Interviewer: The target is an MmcQ/YjbR family DNA-binding protein from Nocardia neocaledoniensis: MEVTGEDVRAVVASLAETVEQFAWGMPIFKVAGKLFLTLPEEETSMAVRCPIIDRDELVLAEPAKFWIADHEANNPWVRVRLAALDDREELTAIVTDSWRLAAPRALLEDAGS

The starting binder is a nanobody: QVQLVETGGGLVQAGGSLRLSCAASGSIYRLNGIGWFRQAPGKEREFVATIILVPNSAYYADSVKGRFTISRDNGKNMVYLQMHSLKPEDTAIYYCAAVESMVLKLPRFYDYWGQGTQVTVSS

Predicted structure:
């Protein structure tokens, strides 16, 4: 089954302290007030937090799935083509990683205990 | 930093079962997942299974689906790999590994590694 924006929302709903809002003409998602995911382009892709070193390796390894938006070259974000993901488990890993990068440490310690 | 210690390896006859344990300690809040890789003689290290710690979701290599189960002890940093219906082809050193990033199946993205435990399946 092709991964969709509904699947993204399902994963976000399973994560603590998340809120969906609408900004810049698109759905955006925050954890404890910090942006960690956006659904641009009619929800065919998403933008997530990703350290630049990891992002650059991902784009080289799987360019069908990941790319860098022109205005985000020096920012730790990666773009993801939802239809190119293998399954919902891969989606879960990507969304959760971005949530962890944005979440306050106290929240991460509670979730991991 | 995160430390991983495996236990549970050994010798077992084909068709048998083993349970591997991985005790994780340190900065667990940094981790996206904890899982298992294995390396047979003369082969590259290969993905076996990983659990994403939140929301506690499990992922498996095709070769072990239906035979192996990865699980996590609630409130503790223990990850288990229950192996059933073992085959001689499952013979390998099994490594517990932990990942901070979003990539679950490629060993070069895993940040922390245990020392490994030998699993030998005899016919």
């Amino acid at each position: 089954m092709e991964v969709t924006g509904e699947d993204v929302r399902a994963v976000v709903a399973s994560l603590a302290e998340t809120v969906e809002q609408f900004a810049w003409g698109m759905p955006i998602f925050k954890v404890a007030g910090k942006l960690f995911l956006t659904l641009p382009e009619e929800e065919t892709s998403m933008a997530v937090r990703c350290p630049i070193i990891d992002r650059d390796e991902l784009v080289l390894a799987e360019p069908a799935k990941f790319w860098i938006a022109d205005h985000e070259a020096n920012n730790p974000w990666v773009r993801v083509r939802l239809a190119a993901l293998d399954d919902r488990e891969e989606l879960t890993a990507i969304v959760t990683d971005s949530w962890r990068l944005a979440a306050p440490r106290a929240l991460l310690e509670d979730a991991g205990s | 930093q995160v430390q991983l210690v495996e236990t549970g390896g050994g010798l077992v006859q084909a068709g048998g079962s083993l349970r591997l344990s991985c005790a994780a300690s340190g900065s667990i809040y940094r981790l996206n997942g904890i899982g298992w890789f294995r390396q047979a003689p003369g082969k590259e290290r290969e993905f076996v299974a990983t659990i994403i710690l939140v929301p506690n979701s499990a992922y498996y290599a095709d070769s072990v689906k239906g035979r192996f189960t990865i699980s996590r002890d609630n409130g503790k940093n223990m990850v288990y790999l229950q192996m059933h219906s073992l085959k001689p082809e499952d013979t390998a050193i099994y490594y517990c590994a932990a990942v901070e990033s979003m990539v679950l199946k490629l060993p070069r993205f895993y940040d922390y590694w245990g020392q490994g435990t030998q699993v030998t399946v005899s016919s």

Where do they meet?

Designer: On a mostly helical surface, chiefly target residues 54 to 61 and 89 to 112, reached by all three CDR loops. Numbering is sequential along each chain, not by an antibody scheme. Every structure and binding effect here is computed, not measured. Each mutant is compared with the parent sequence, the best design so far, and only improvements carry forward.

Interviewer: Does I52L loosen the binder's hold?

Designer: No, the predicted hold is about the same. In CDR2, isoleucine and leucine both rest against the target's Thr92 and Ala93, so this patch seems to accept either branching pattern. Ile52 stays.

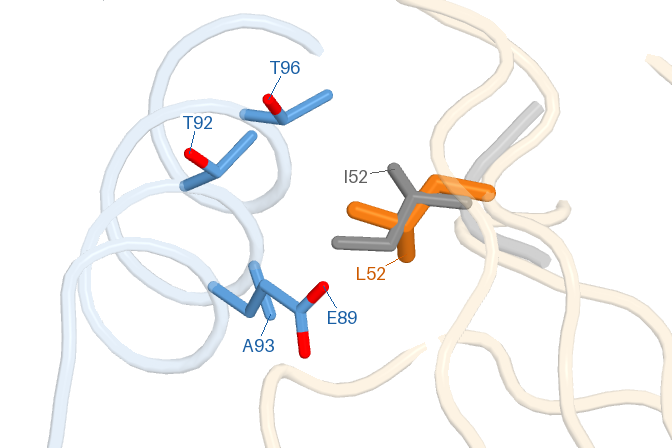
I52L near target Thr92 and Ala93, with the old side chain gray, the new one orange and target residues blue. Dashes in these pictures mark polar contacts in a single prediction; the discussion ignores those that don't recur across predictions.

Interviewer: Up, down or flat after Y29M+R30Y?

Designer: Far down, with no reliable binding mode predicted. In the parent's CDR1, Tyr29 lies against the target's Arg105, Leu108 and Glu109, and its backbone hydrogen-bonds to target Arg100, which the binder's Arg30 only grazes. Either change could be responsible.

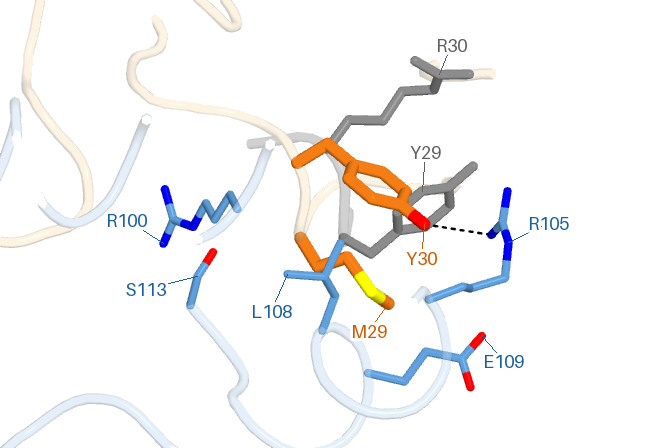
Y29M+R30Y near target Arg100, Arg105, Leu108 and Glu109.

Interviewer: How does binding shift with Y29N?

Designer: Sharply downward in the prediction, and the placement becomes uncertain. Asparagine can make the same backbone bond, so the loss probably lies in the side chain: a small amide cannot cover target Leu108 and its neighbours as an aromatic ring does.

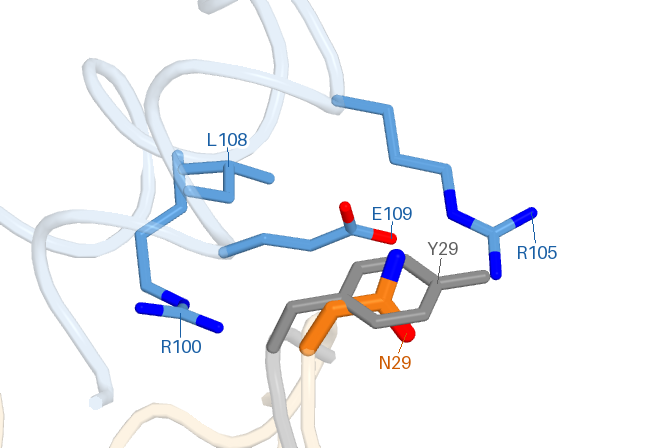
Y29N laid onto the parent's pose, near target Arg105, Leu108 and Glu109.

Interviewer: Explain what Y29S+N32R does.

Designer: It severely impairs predicted binding, leaving no trustworthy pose. The ring is gone again, and so is CDR1's Asn32, which hydrogen-bonds to the backbone of target Ala93 and sits against Asp97 and Arg100. Arginine may be too long there, though losing the ring could suffice.

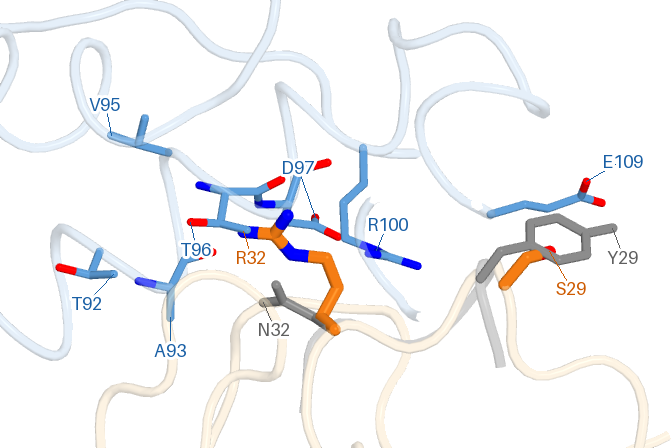
Y29S+N32R laid onto the parent's pose, near target Ala93, Asp97, Arg100 and Glu109.

Interviewer: Is N32Q+Y59K worse than the parent sequence?

Designer: Yes, it is predicted to be far worse, with no dependable complex. Glutamine pushes the amide one carbon further out, perhaps spoiling the bond to target Ala93. In CDR2, Tyr59 leans on target Glu89, and lysine could in principle pair with that acid, but the two effects cannot be separated.

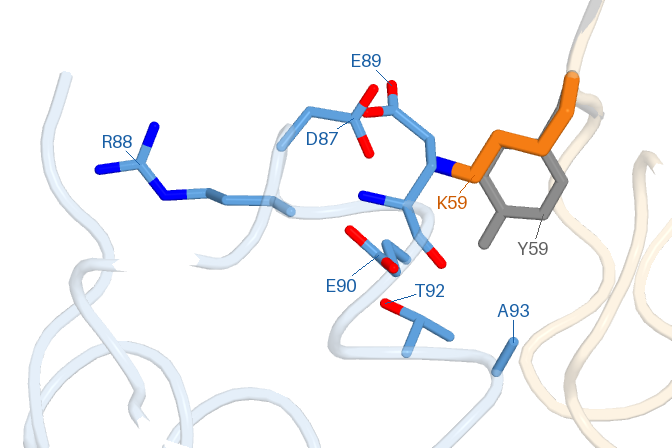
Y59K laid onto the parent's pose, near target Glu89 and Thr92.

Interviewer: Does V54S make the binder less effective?

Designer: Yes, much less by computation, and its position is unresolved. Val54 in CDR2 touches target Ala111 and bonds through its backbone to Thr96. Serine keeps that backbone, which suggests the nonpolar bulk matters.

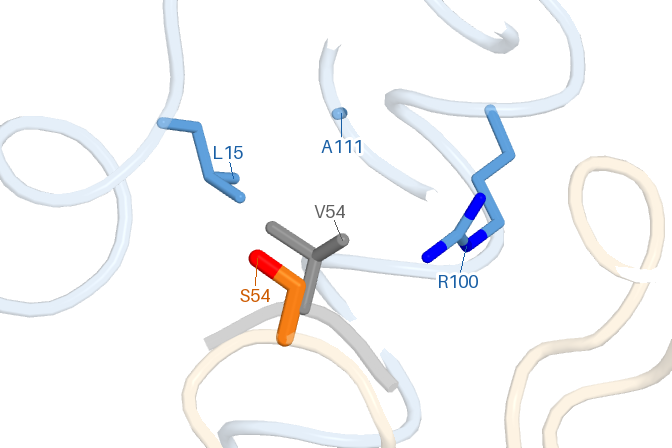
V54S near target Leu15, Arg100 and Ala111.

Interviewer: Does R30N weaken the hold?

Designer: Yes, the modelled hold is greatly reduced, without a settled pose. The binder's Arg30 only brushes target Arg100, so the contacts don't explain this. It may support the loop's shape or contribute through charge.

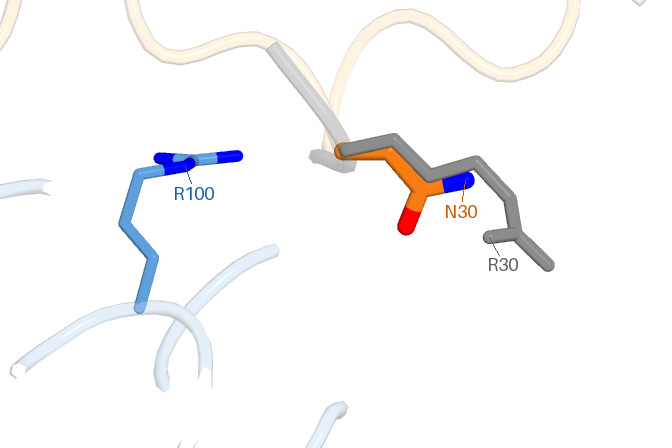
R30N laid onto the parent's pose, near target Arg100.

Interviewer: Which way does binding go after M102Y?

Designer: Far down in the model, with no convincing fit. Met102 in CDR3 nestles among the target's Cys50, Leu58, Phe66, Ile94 and Asp97. That mostly hydrophobic pocket probably suits a slender, flexible chain better than a rigid ring with a hydroxyl.

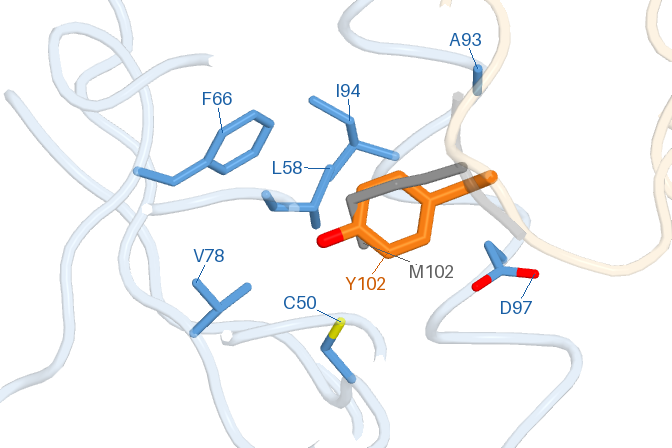
M102Y near target Cys50, Leu58, Phe66, Ile94 and Asp97.

Interviewer: What shift comes with R30W+N32H?

Designer: A steep predicted drop, and no reliable placement. Rings replace both the binder's Arg30, already shown to be sensitive, and the amide that bonds to target Ala93. Neither can be singled out.

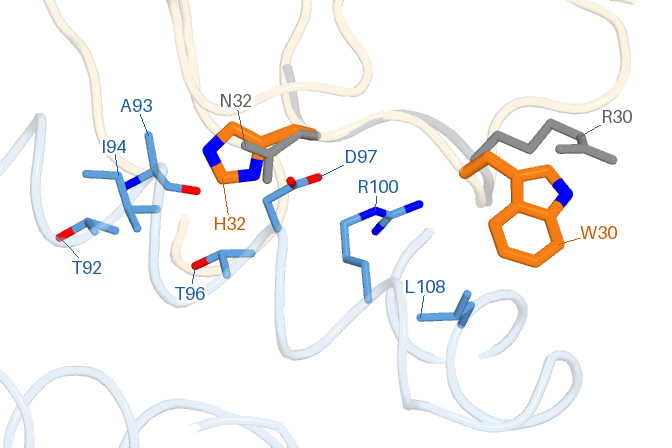
R30W+N32H laid onto the parent's pose, near target Ala93, Asp97 and Arg100.

Interviewer: What does I28L do?

Designer: It leaves computed binding essentially unchanged. Ile28 in CDR1 skims target Arg100, and leucine makes no lasting contact. Elsewhere, the binder's Pro55 meets target Ser14, while its Asn32 stops resting on target Arg100. Position 28 looks peripheral, and the parent stays.

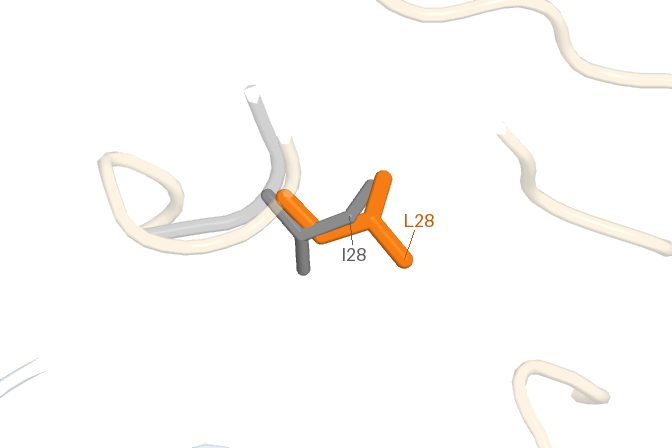
I28L, with no target residue close enough to draw.

Interviewer: Is A58Y+M102A a poorer binder than the parent?

Designer: Yes, far poorer as predicted, with no credible pose. Ala58 in CDR2 hardly reaches target Glu89. Alanine at binder position 102 would leave the hydrophobic pocket largely empty, a plausible cause, although the added tyrosine may also interfere.

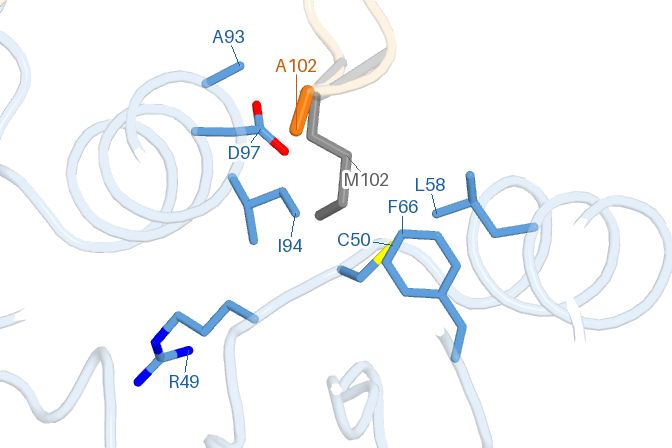
M102A laid onto the parent's pose, near target Cys50, Leu58, Phe66 and Ile94.

Interviewer: Is the binder less effective with V103M?

Designer: Yes, it is predicted to be less effective, a milder loss, though the pose is again uncertain. Val103 in CDR3 sits on target Leu58. Methionine is also nonpolar, so valine's compact shape may be what counts.

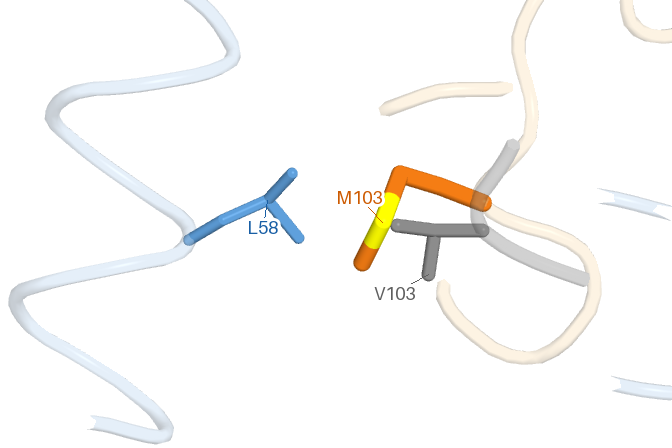
V103M near target Leu58.

Interviewer: Does L53I+S101N reduce the hold?

Designer: No, the predicted hold becomes much firmer. In CDR2, Leu53 has no steady contact, while isoleucine just reaches target Gly112. In CDR3, Ser101 grazes target Asp54 and Asp97, and asparagine also brushes Arg100. The hydrogen bond to target Thr96 passes from the binder's Val54 backbone to its Asn32. These small differences don't clearly explain the gain or credit either change. Both enter the parent sequence.

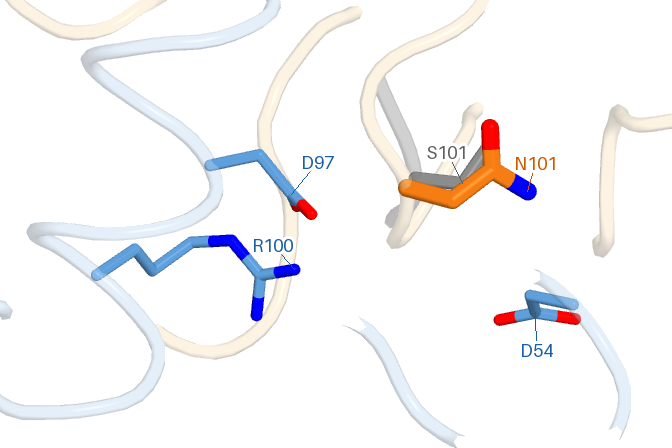
S101N near target Asp54, Asp97 and Arg100.

Interviewer: Up, down or flat with R30E?

Designer: Far down by prediction, with no secure placement. In this parent, the binder's Arg30 backbone hydrogen-bonds to target Arg100. Neutral asparagine also fares badly here, so losing arginine seems a likelier cause than adding a negative charge.

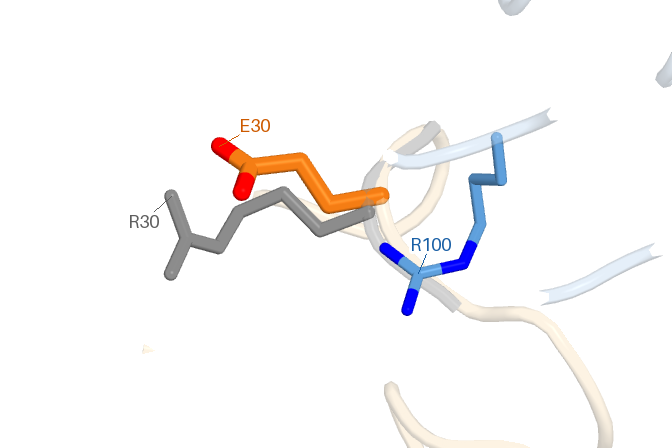
R30E laid onto the parent's pose, near target Arg100.

Interviewer: How does N32D+N101L shift binding?

Designer: Strongly downward in the model, leaving the complex undefined. The binder's Asn32 bonds to target Thr96 and the Ala93 backbone. Aspartate loses the amide's donor group and brings a negative charge beside target Asp97, while leucine at 101 puts a greasy group among charged residues. Either could hurt.

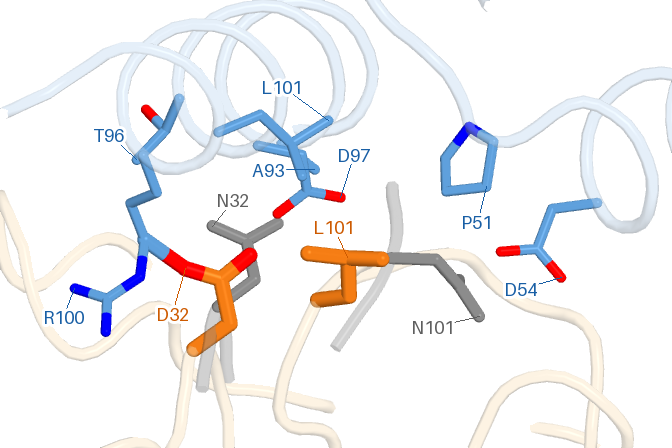
N32D+N101L near target Asp54, Ala93, Thr96, Asp97 and Arg100.

Interviewer: Explain the effect of Y59V.

Designer: It enhances predicted binding and joins the parent sequence. Valine rests on target Glu89 as tyrosine does, and the bond from binder Asn32 to target Thr96 disappears. The contacts don't account for the gain, but the ring is evidently dispensable.

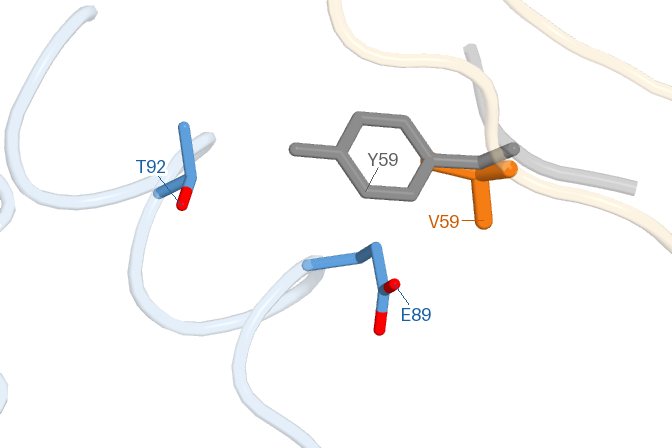
Y59V near target Glu89 and Thr92.

Interviewer: Is V54I+V59Y worse than that parent?

Designer: Yes, it is computed to be worse. Isoleucine keeps valine's Ala111 contact and its backbone bond to target Thr96, present again in this parent, and adds target Trp99 and Gly112. But tyrosine, still on target Glu89, undoes the preceding gain. That alone might explain the loss, so isoleucine's own effect is unknown.

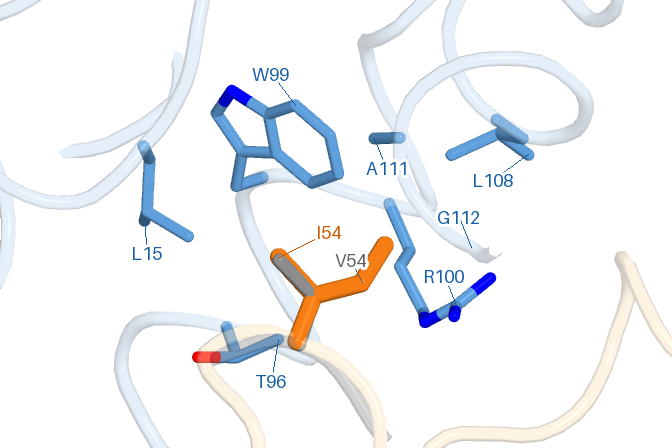
V54I near target Thr96, Trp99, Ala111 and Gly112.

Interviewer: Does P55L make the binder less effective?

Designer: No, it is predicted to be more effective, and the change is kept. Pro55 in CDR2 touches target Thr92, whereas leucine reaches Ser14, Leu15 and Thr96. The binder's Val54 also meets Leu15, and its Asn32 regains the bond to Thr96. The longer side chain probably extends the nonpolar patch, perhaps helped by a freer backbone.

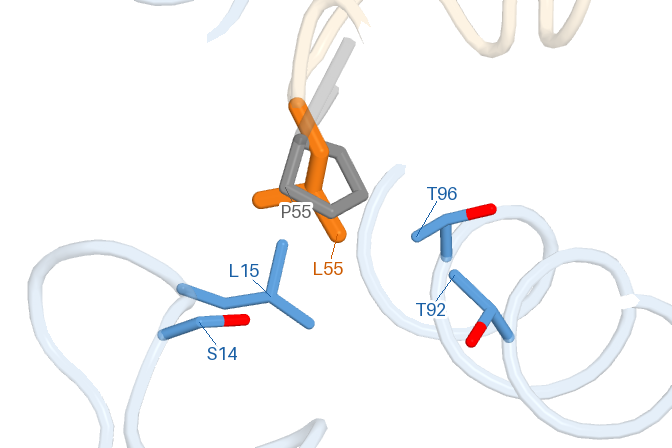
P55L near target Ser14, Leu15, Thr92 and Thr96.

Interviewer: Which design comes out best overall?

Designer: The one carrying L53I+P55L+Y59V+S101N, predicted to bind far better than the start, with a confidently modelled interface: QVQLVETGGGLVQAGGSLRLSCAASGSIYRLNGIGWFRQAPGKEREFVATIIIVLNSAVYADSVKGRFTISRDNGKNMVYLQMHSLKPEDTAIYYCAAVENMVLKLPRFYDYWGQGTQVTVSS

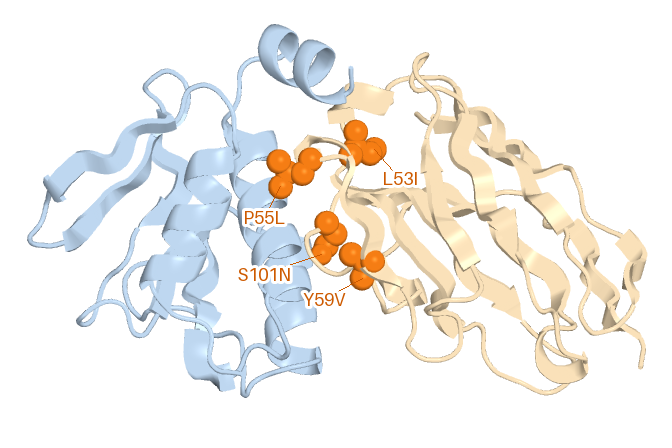
The final complex, with the target pale blue, the binder pale orange and side chains that differ from the start as orange spheres.

Interviewer: What does this target want from a binder?

Designer: The predictions favor flexible, nonpolar Met102 in the pocket around target Leu58, Phe66 and Ile94, with compact Val103 alongside. In CDR2 they favor aliphatic side chains: isoleucine or leucine at 52, Val54 and Leu55 toward target Leu15 and Thr96, and valine over tyrosine at 59. Ile53 and Asn101 are supported only as a pair.

In CDR1 they favor Tyr29's ring against target Leu108, and arginine at 30. Asn32 bonds to target Ala93 and Thr96 and looks worth keeping, though it is never changed alone. Also present but untested are the binder's Leu104 on target Ala93, Phe109 on Leu58, Arg108's salt bridge to Glu57, and framework Arg72's bond to the Gly112 backbone.

They disfavor small polar residues at binder positions 29 and 54, a ring at 102, a longer chain at 103, and replacing Arg30, however slight its contact looks.